Designing a nanobody against a DUF1488 family protein

The target is a DUF1488 family protein from Rhodospirillales, or possibly one domain of it: MPHQKVTAVLLRFLGEAGIYFPDRDAIRFTALSGGDALDCFVTRSALEVIGCSQSDRPAALIARFQQNRALIELAATVKYQRSPAGSVIALEAGDLQDLSQDLTRRLTPSRPGKTFDMEG

The starting binder is a 124-residue nanobody: QVQLVESVGGLVQPGDSLRLSCAASGPNVQYLVTAWFRQVPGKEREFVSHINFDGSTNYADSVEGRFTISRDSAKRTVYLQMNTLAPEDTAAYYCAAVTVTSSGDGEVEVYLSWGQGTLVTVSS

In silico complex, binder last:
Amino acid sequence: MPHQKVTAVLLRFLGEAGIYFPDRDAIRFTALSGGDALDCFVTRSALEVIGCSQSDRPAALIARFQQNRALIELAATVKYQRSPAGSVIALEAGDLQDLSQDLTRRLTPSRPGKTFDMEG
Amino acid sequence: QVQLVESVGGLVQPGDSLRLSCAASGPNVQYLVTAWFRQVPGKEREFVSHINFDGSTNYADSVEGRFTISRDSAKRTVYLQMNTLAPEDTAAYYCAAVTVTSSGDGEVEVYLSWGQGTLVTVSS
């Protein structure tokens, strides 16, 4: 009862170390959709939403990506669910802000108790 | 699985302050949001406050200005500082967390976990 899996599984992720792409100023990682590879990118601006205040160098961006991999992979999954067309998923700051707002709505008074109800 | 352990509550006087903590144990997972709820017997559970992964916070109108939620990521702990307590704040307080992790097969898994609750009594 106190633990519930809330699944949003459409993608699998390889778990490799991220690679910095200068042309996009982003960290590249790979997702699989039913065996098909999808290129994923998380930009510097997106990483700044999750606590990066001064991540200037590629090594720092990679470290931030690795520290927040599950969150970033979830954001990629959510973006894919909303727009599954195409072979590239590029996470921008707005995508993480949208995810934060979605979580807020699921936990706030517009739906009080439904997300966190204890049965009985 | 993540287990949430709330601090011991207490019996306090009106105007007092009390700080609750919610510490995570179990696997090292990433938190999307941590929240506090409270429940007076016979009433529905009420949202108190939450803090999101981006650091943004929200509060119920009844506690805004008096309560502050904060996070110490190094200790995997979220706090609720409760100031200027009134008898109306008497309730069982529950922490809850939405967490995310990668499974061994590369899937992203999201979980909702609840603490056991802790009683705060503000004498009238």

The site combines a helical surface of the target, including Leu71, Leu74 and Leu103, with its N-terminal strand and the loop that follows. The binder's CDR1 and CDR2 loops face the helices, while CDR3 touches them and also runs alongside the strand. Residues are numbered sequentially along each chain, not by an antibody scheme. All structures and binding effects here are computed, and none has been measured.

When G106W goes into the binder, predicted affinity falls. This CDR3 position keeps its backbone hydrogen bond with the target's Phe13, and tryptophan adds contact with Phe13, Leu14 and Gly15. Since the extra contact does not pay, the loop may need glycine's conformational freedom.

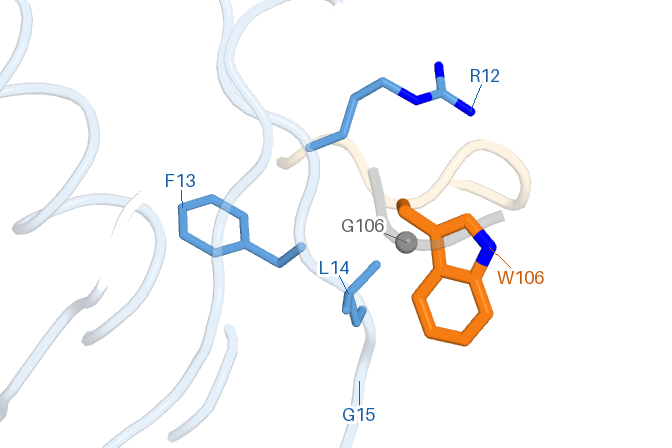
G106W beside target Arg12, Phe13, Leu14 and Gly15, with the old side chain gray, the new one orange and the target's residues blue. In every panel, a dashed line is a polar contact in that particular model; a bond that most other predictions lack is treated as absent in the text.

Predicted affinity following V100I turns out much lower. Like valine, isoleucine in this CDR3 position touches the target's Ala70 and Leu74. However, binder Gln30 loses its hold on target Leu71, and binder Ser102 loses its hydrogen bond to target Glu73. One extra carbon seems enough to displace the neighbors.

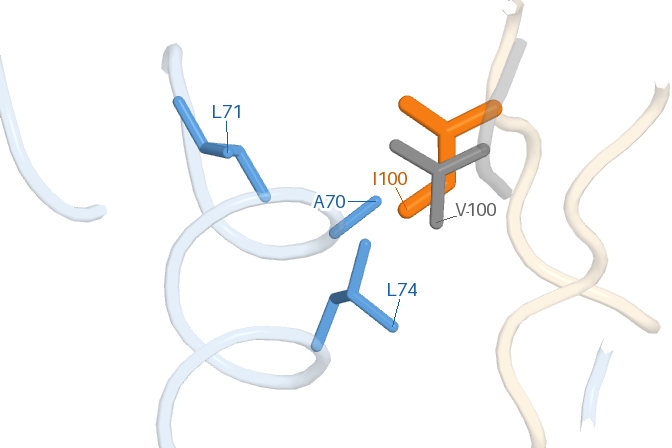
V100I with target Ala70, Leu71 and Leu74.

Swapping in L32V is expected to leave a weaker binder. In CDR1, Leu32 reaches the target's Leu71, Leu74 and Leu103, whereas valine reaches only Leu103. Binder Phe53 also loses Leu103, suggesting that the hydrophobic cluster loosens.

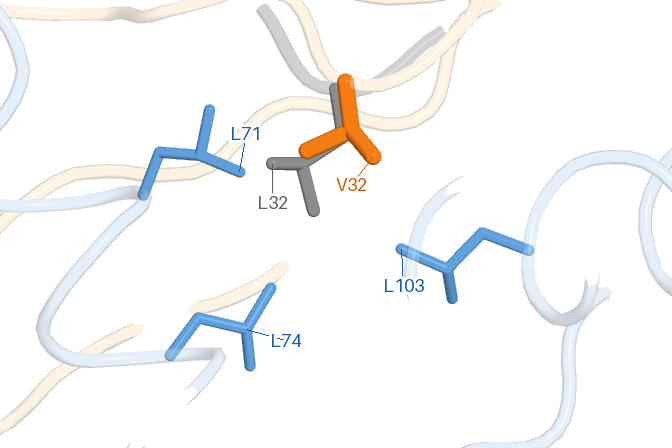
L32V with target Leu71, Leu74 and Leu103.

Modelled binding after F53D is far worse than that of the best design so far. Phe53, in CDR2, nestles among the target's Ile50, Leu71, Leu96, Leu99, Ser100 and Leu103. With aspartate, the binder cannot be placed reliably, so its contacts are unknown. Burying a charge in this greasy pocket would probably be costly.

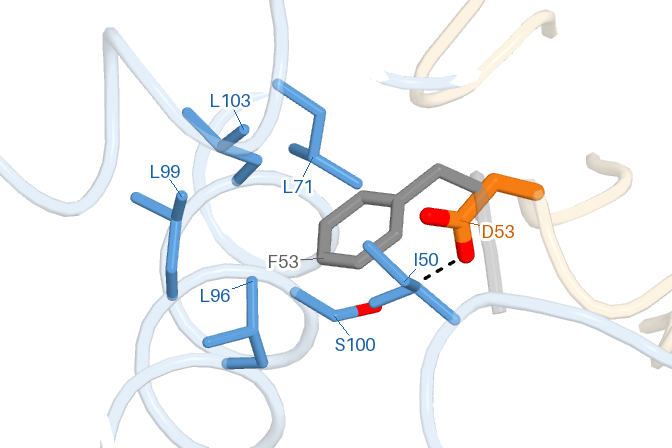
F53D with target Ile50, Leu71, Leu96, Leu99, Ser100 and Leu103.

For the V108A variant, the computed result is a loss in binding. Val108 in CDR3 rests against the target's Phe13, Glu73 and Leu74, bridging loop and helix. Alanine keeps only Leu74, which binder Val100 no longer touches, so the smaller side chain likely leaves a gap.

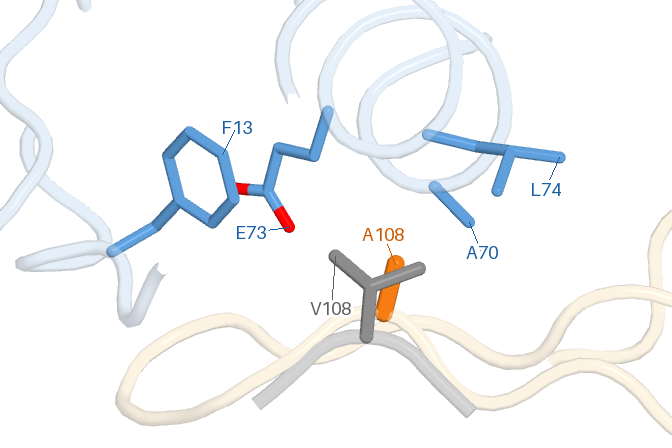
V108A with target Phe13, Ala70, Glu73 and Leu74.

With Y111N, predicted binding holds steady. Tyr111 in CDR3 leans on the target's Lys5, while asparagine finds no lasting partner. Contacts elsewhere are both gained and lost, and the ring appears dispensable.

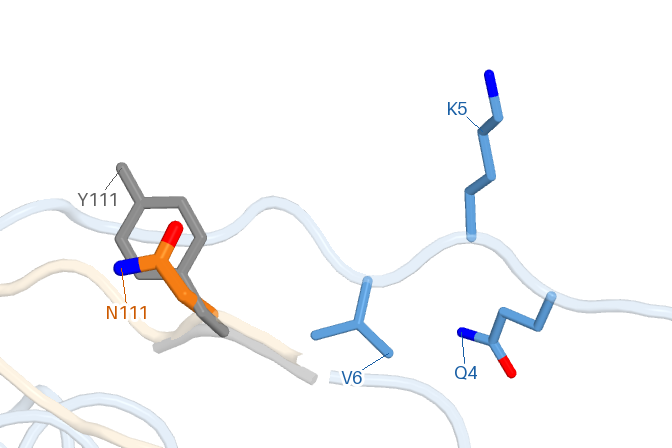
Y111N with target Gln4, Lys5 and Val6.

Putting N52F into the binder lowers its predicted affinity. Asn52 in CDR2 hydrogen bonds to the target's Ser100 and Thr104. Phenylalanine trades these bonds for nonpolar contact with Leu103 and Thr104, and its rigid ring may be too bulky here.

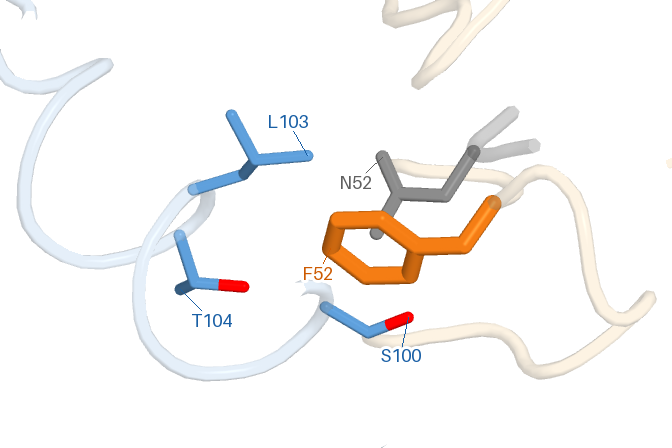
N52F with target Ser100, Leu103 and Thr104.

Affinity following N52L comes out essentially unchanged in the prediction. Leucine gives up the same hydrogen bonds and settles against the target's Ser100 and Leu103. It is closer to asparagine in shape, which suggests that fit matters more than polarity at this position.

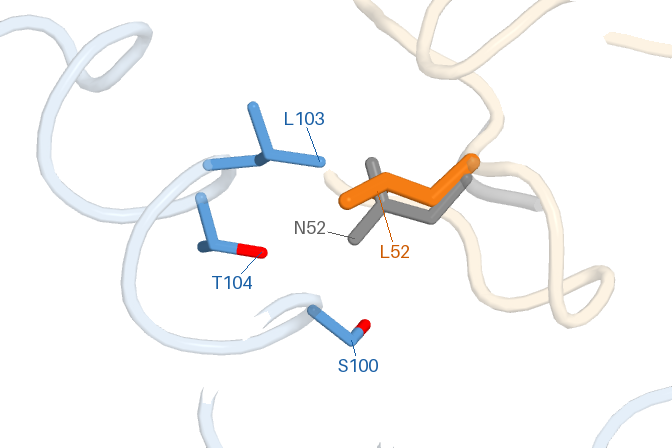
N52L with target Ser100, Leu103 and Thr104.

Swapping in L32I gives a binder predicted to be weaker. Like valine, isoleucine keeps the target's Leu103 but loses Leu71 and Leu74. It has the same atoms as leucine, so the likely trouble with both substitutions is branching next to the backbone.

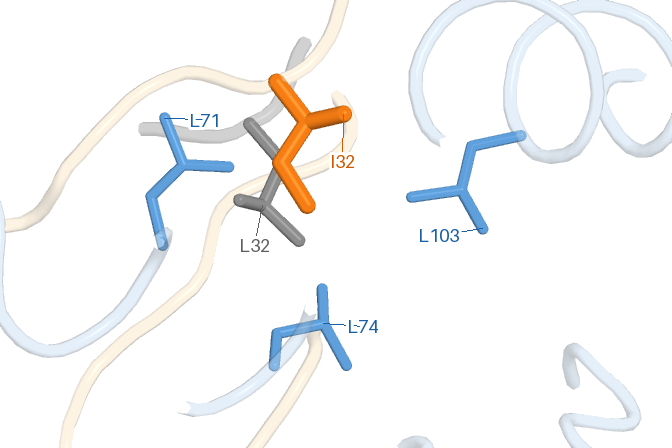
L32I with target Leu71, Leu74 and Leu103.

After F53I, expected binding is worse than that of the best design so far. Isoleucine touches the target's Leu71, Leu99 and Ser100 and gains a backbone hydrogen bond to Ser100, but misses Ile50, Leu96 and Leu103. Binder Asn52 and Asp54 also lose bonds to the Ser100 side chain. Being hydrophobic is apparently insufficient without the ring's reach.

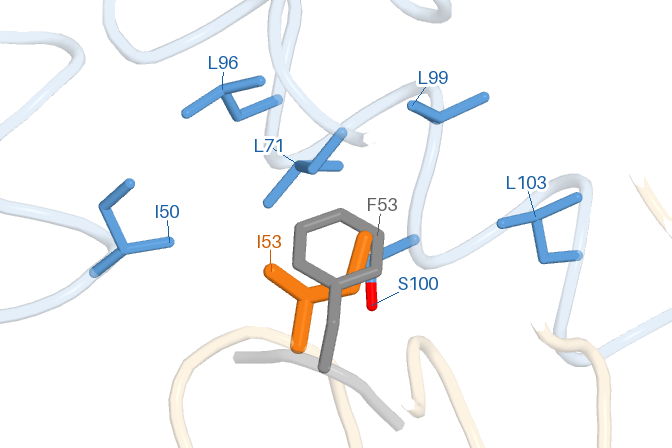
F53I with target Ile50, Leu71, Leu96, Leu99, Ser100 and Leu103.

The S113A variant is computed to bind about as well as the best design so far. At the end of CDR3, alanine drops serine's hydrogen bond to the target's His3 but stays in contact with it. That bond may be worth little because water could replace it.

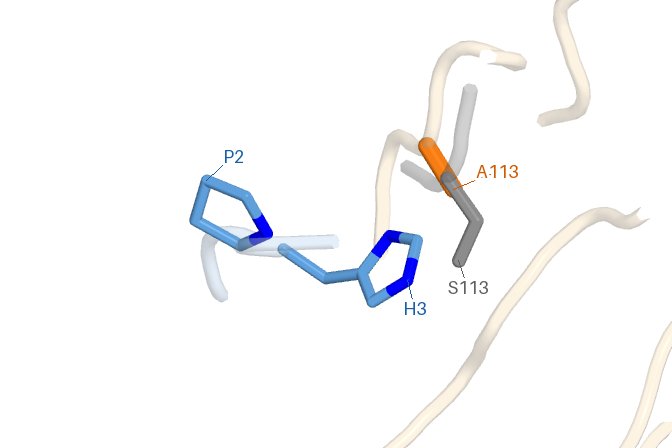
S113A with target Pro2 and His3.

With S102T, predicted binding improves. Threonine preserves this CDR3 position's hydrogen bond to the target's Glu73, and the only other change in contacts is that binder Glu107 leaves target Val9. The contacts do not explain the gain, though the added methyl group might steady the loop. S102T is carried forward into the best design so far.

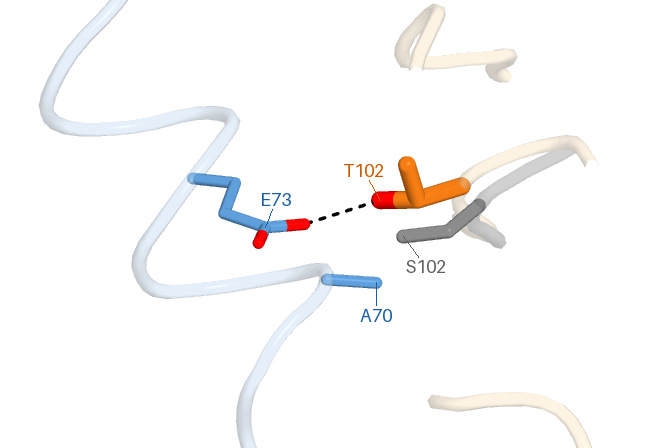
S102T with target Ala70 and Glu73.

When G106V enters this updated binder, predicted affinity drops sharply. Valine retains the backbone bond with the target's Phe13 and touches Arg12, but binder Thr102 loses its bond to target Glu73, and binder His50 parts from target Thr104. As with tryptophan, a side chain here may strain the loop, and valine restricts a backbone especially strongly.

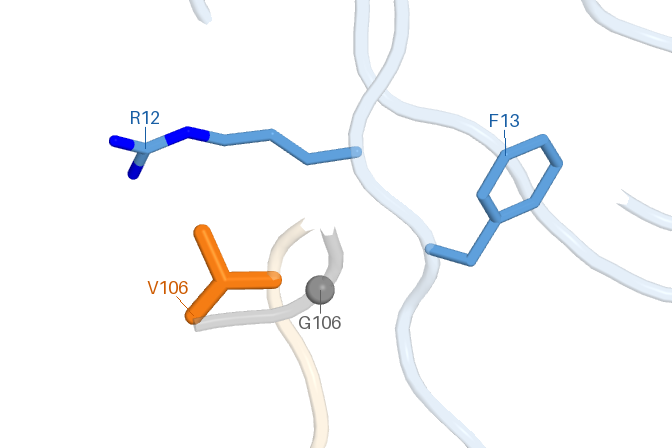
G106V with target Arg12 and Phe13.

Computed affinity following D105P is lower. Asp105 in CDR3 makes a backbone hydrogen bond to the target's Arg12, which proline exchanges for contact with Leu14. Binder Thr102 lets go of target Glu73 and binder Glu107 loses contact with Arg12, so proline's ring probably reshapes the turn.

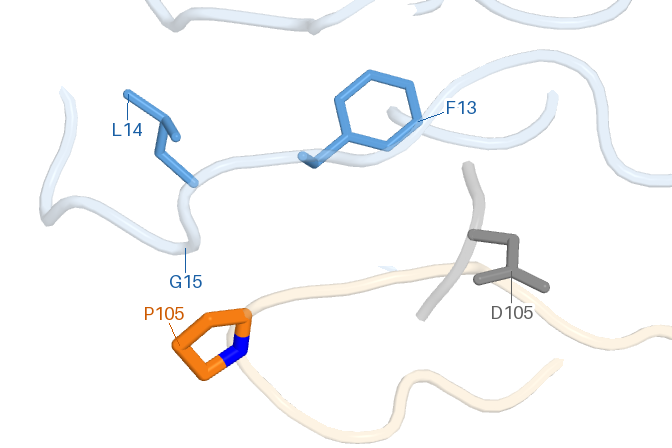
D105P with target Phe13, Leu14 and Gly15, the old binder laid onto the new pose.

Swapping in L112T should leave an equally good binder, by prediction. In the best design so far, Leu112 of CDR3 touches the target's Phe116 and Met118. Threonine loses these contacts but keeps the backbone hydrogen bond with Gln4, which may be what counts here.

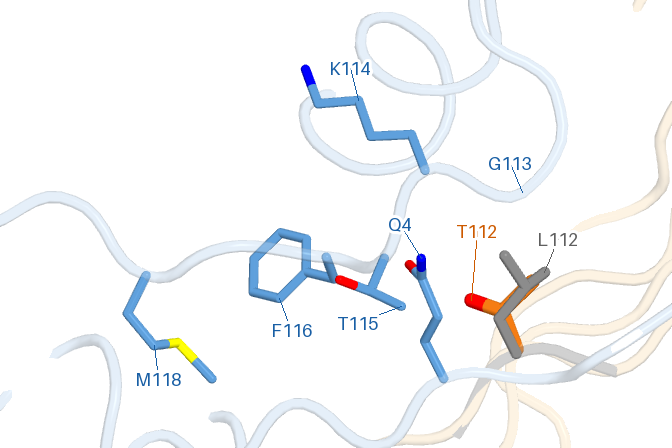
L112T with target Gln4, Phe116 and Met118.

Modelled binding after E107Y is better than that of the best design so far. Glu107 in CDR3 forms a salt bridge with the target's Arg12. Tyrosine gives that up, staying against Arg12 while extending over Val9 and Leu11. Binder Asp105 loses its bond to Arg12, while framework residues Arg45 and Tyr94 pick up target Met1. Covering nonpolar surface plausibly outweighs the lost charge pair, and E107Y is carried forward alongside S102T.

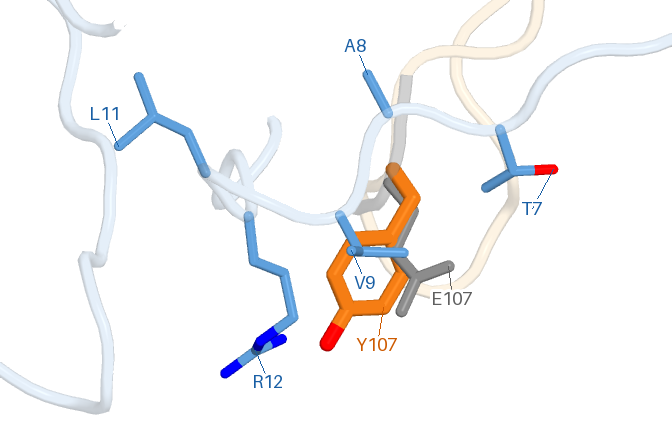
E107Y with target Val9, Leu11 and Arg12.

For the Q30I variant, the predicted result is parity with the best design so far. Gln30 in CDR1 hydrogen bonds to the target's Asn68 and the backbone of Leu71. Isoleucine replaces these bonds with nonpolar contact across Asn68, Ala70 and Leu71. The exchange appears even, and glutamine stays.

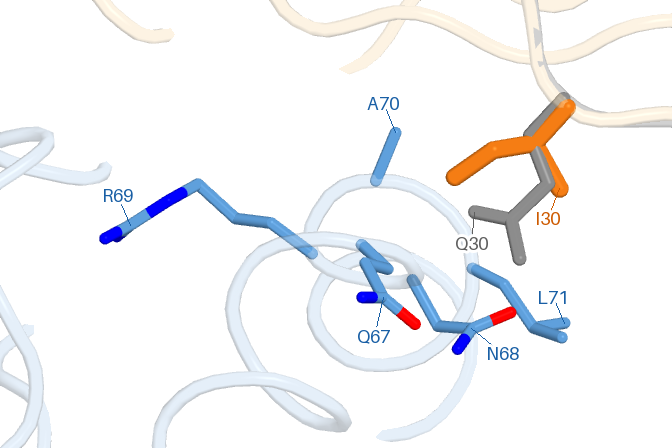
Q30I with target Asn68, Ala70 and Leu71.

The best design overall is S102T+E107Y, which has a confidently modelled interface and is predicted to bind better than the start: QVQLVESVGGLVQPGDSLRLSCAASGPNVQYLVTAWFRQVPGKEREFVSHINFDGSTNYADSVEGRFTISRDSAKRTVYLQMNTLAPEDTAAYYCAAVTVTTSGDGYVEVYLSWGQGTLVTVSS

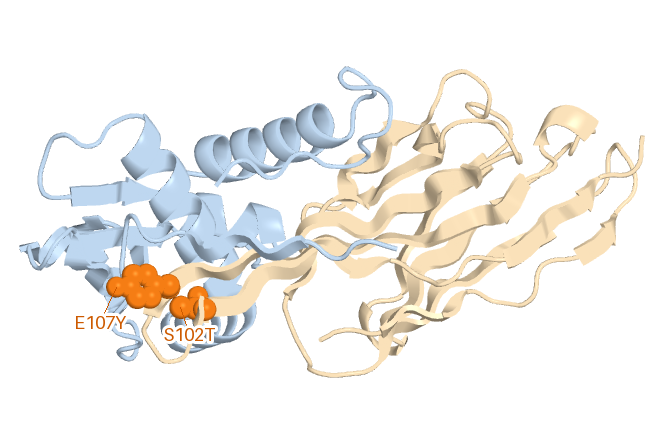
The final complex, with the target pale blue, the binder pale orange and the side chains changed by S102T+E107Y as orange spheres.

On the target's helices, the predictions favor closely fitted hydrophobic side chains from the binder: Phe53 in the pocket, Leu32 across the leucines, and valines at 100 and 108. Thr102 is preferred to serine as the partner for target Glu73. Along the target's N-terminal stretch, they favor CDR3 backbone pairing, glycine at 106 and tyrosine at 107 to cover target Val9, Leu11 and Arg12.

Binder positions 30, 111, 112 and 113 each tolerate the substitution tried, and 52 accepts leucine as well as asparagine. The predictions argue against a charged or smaller residue at 53, branching near the backbone at 32, enlarging 100, shrinking 108, a bulky ring at 52, proline at 105 and replacing the glycine at 106.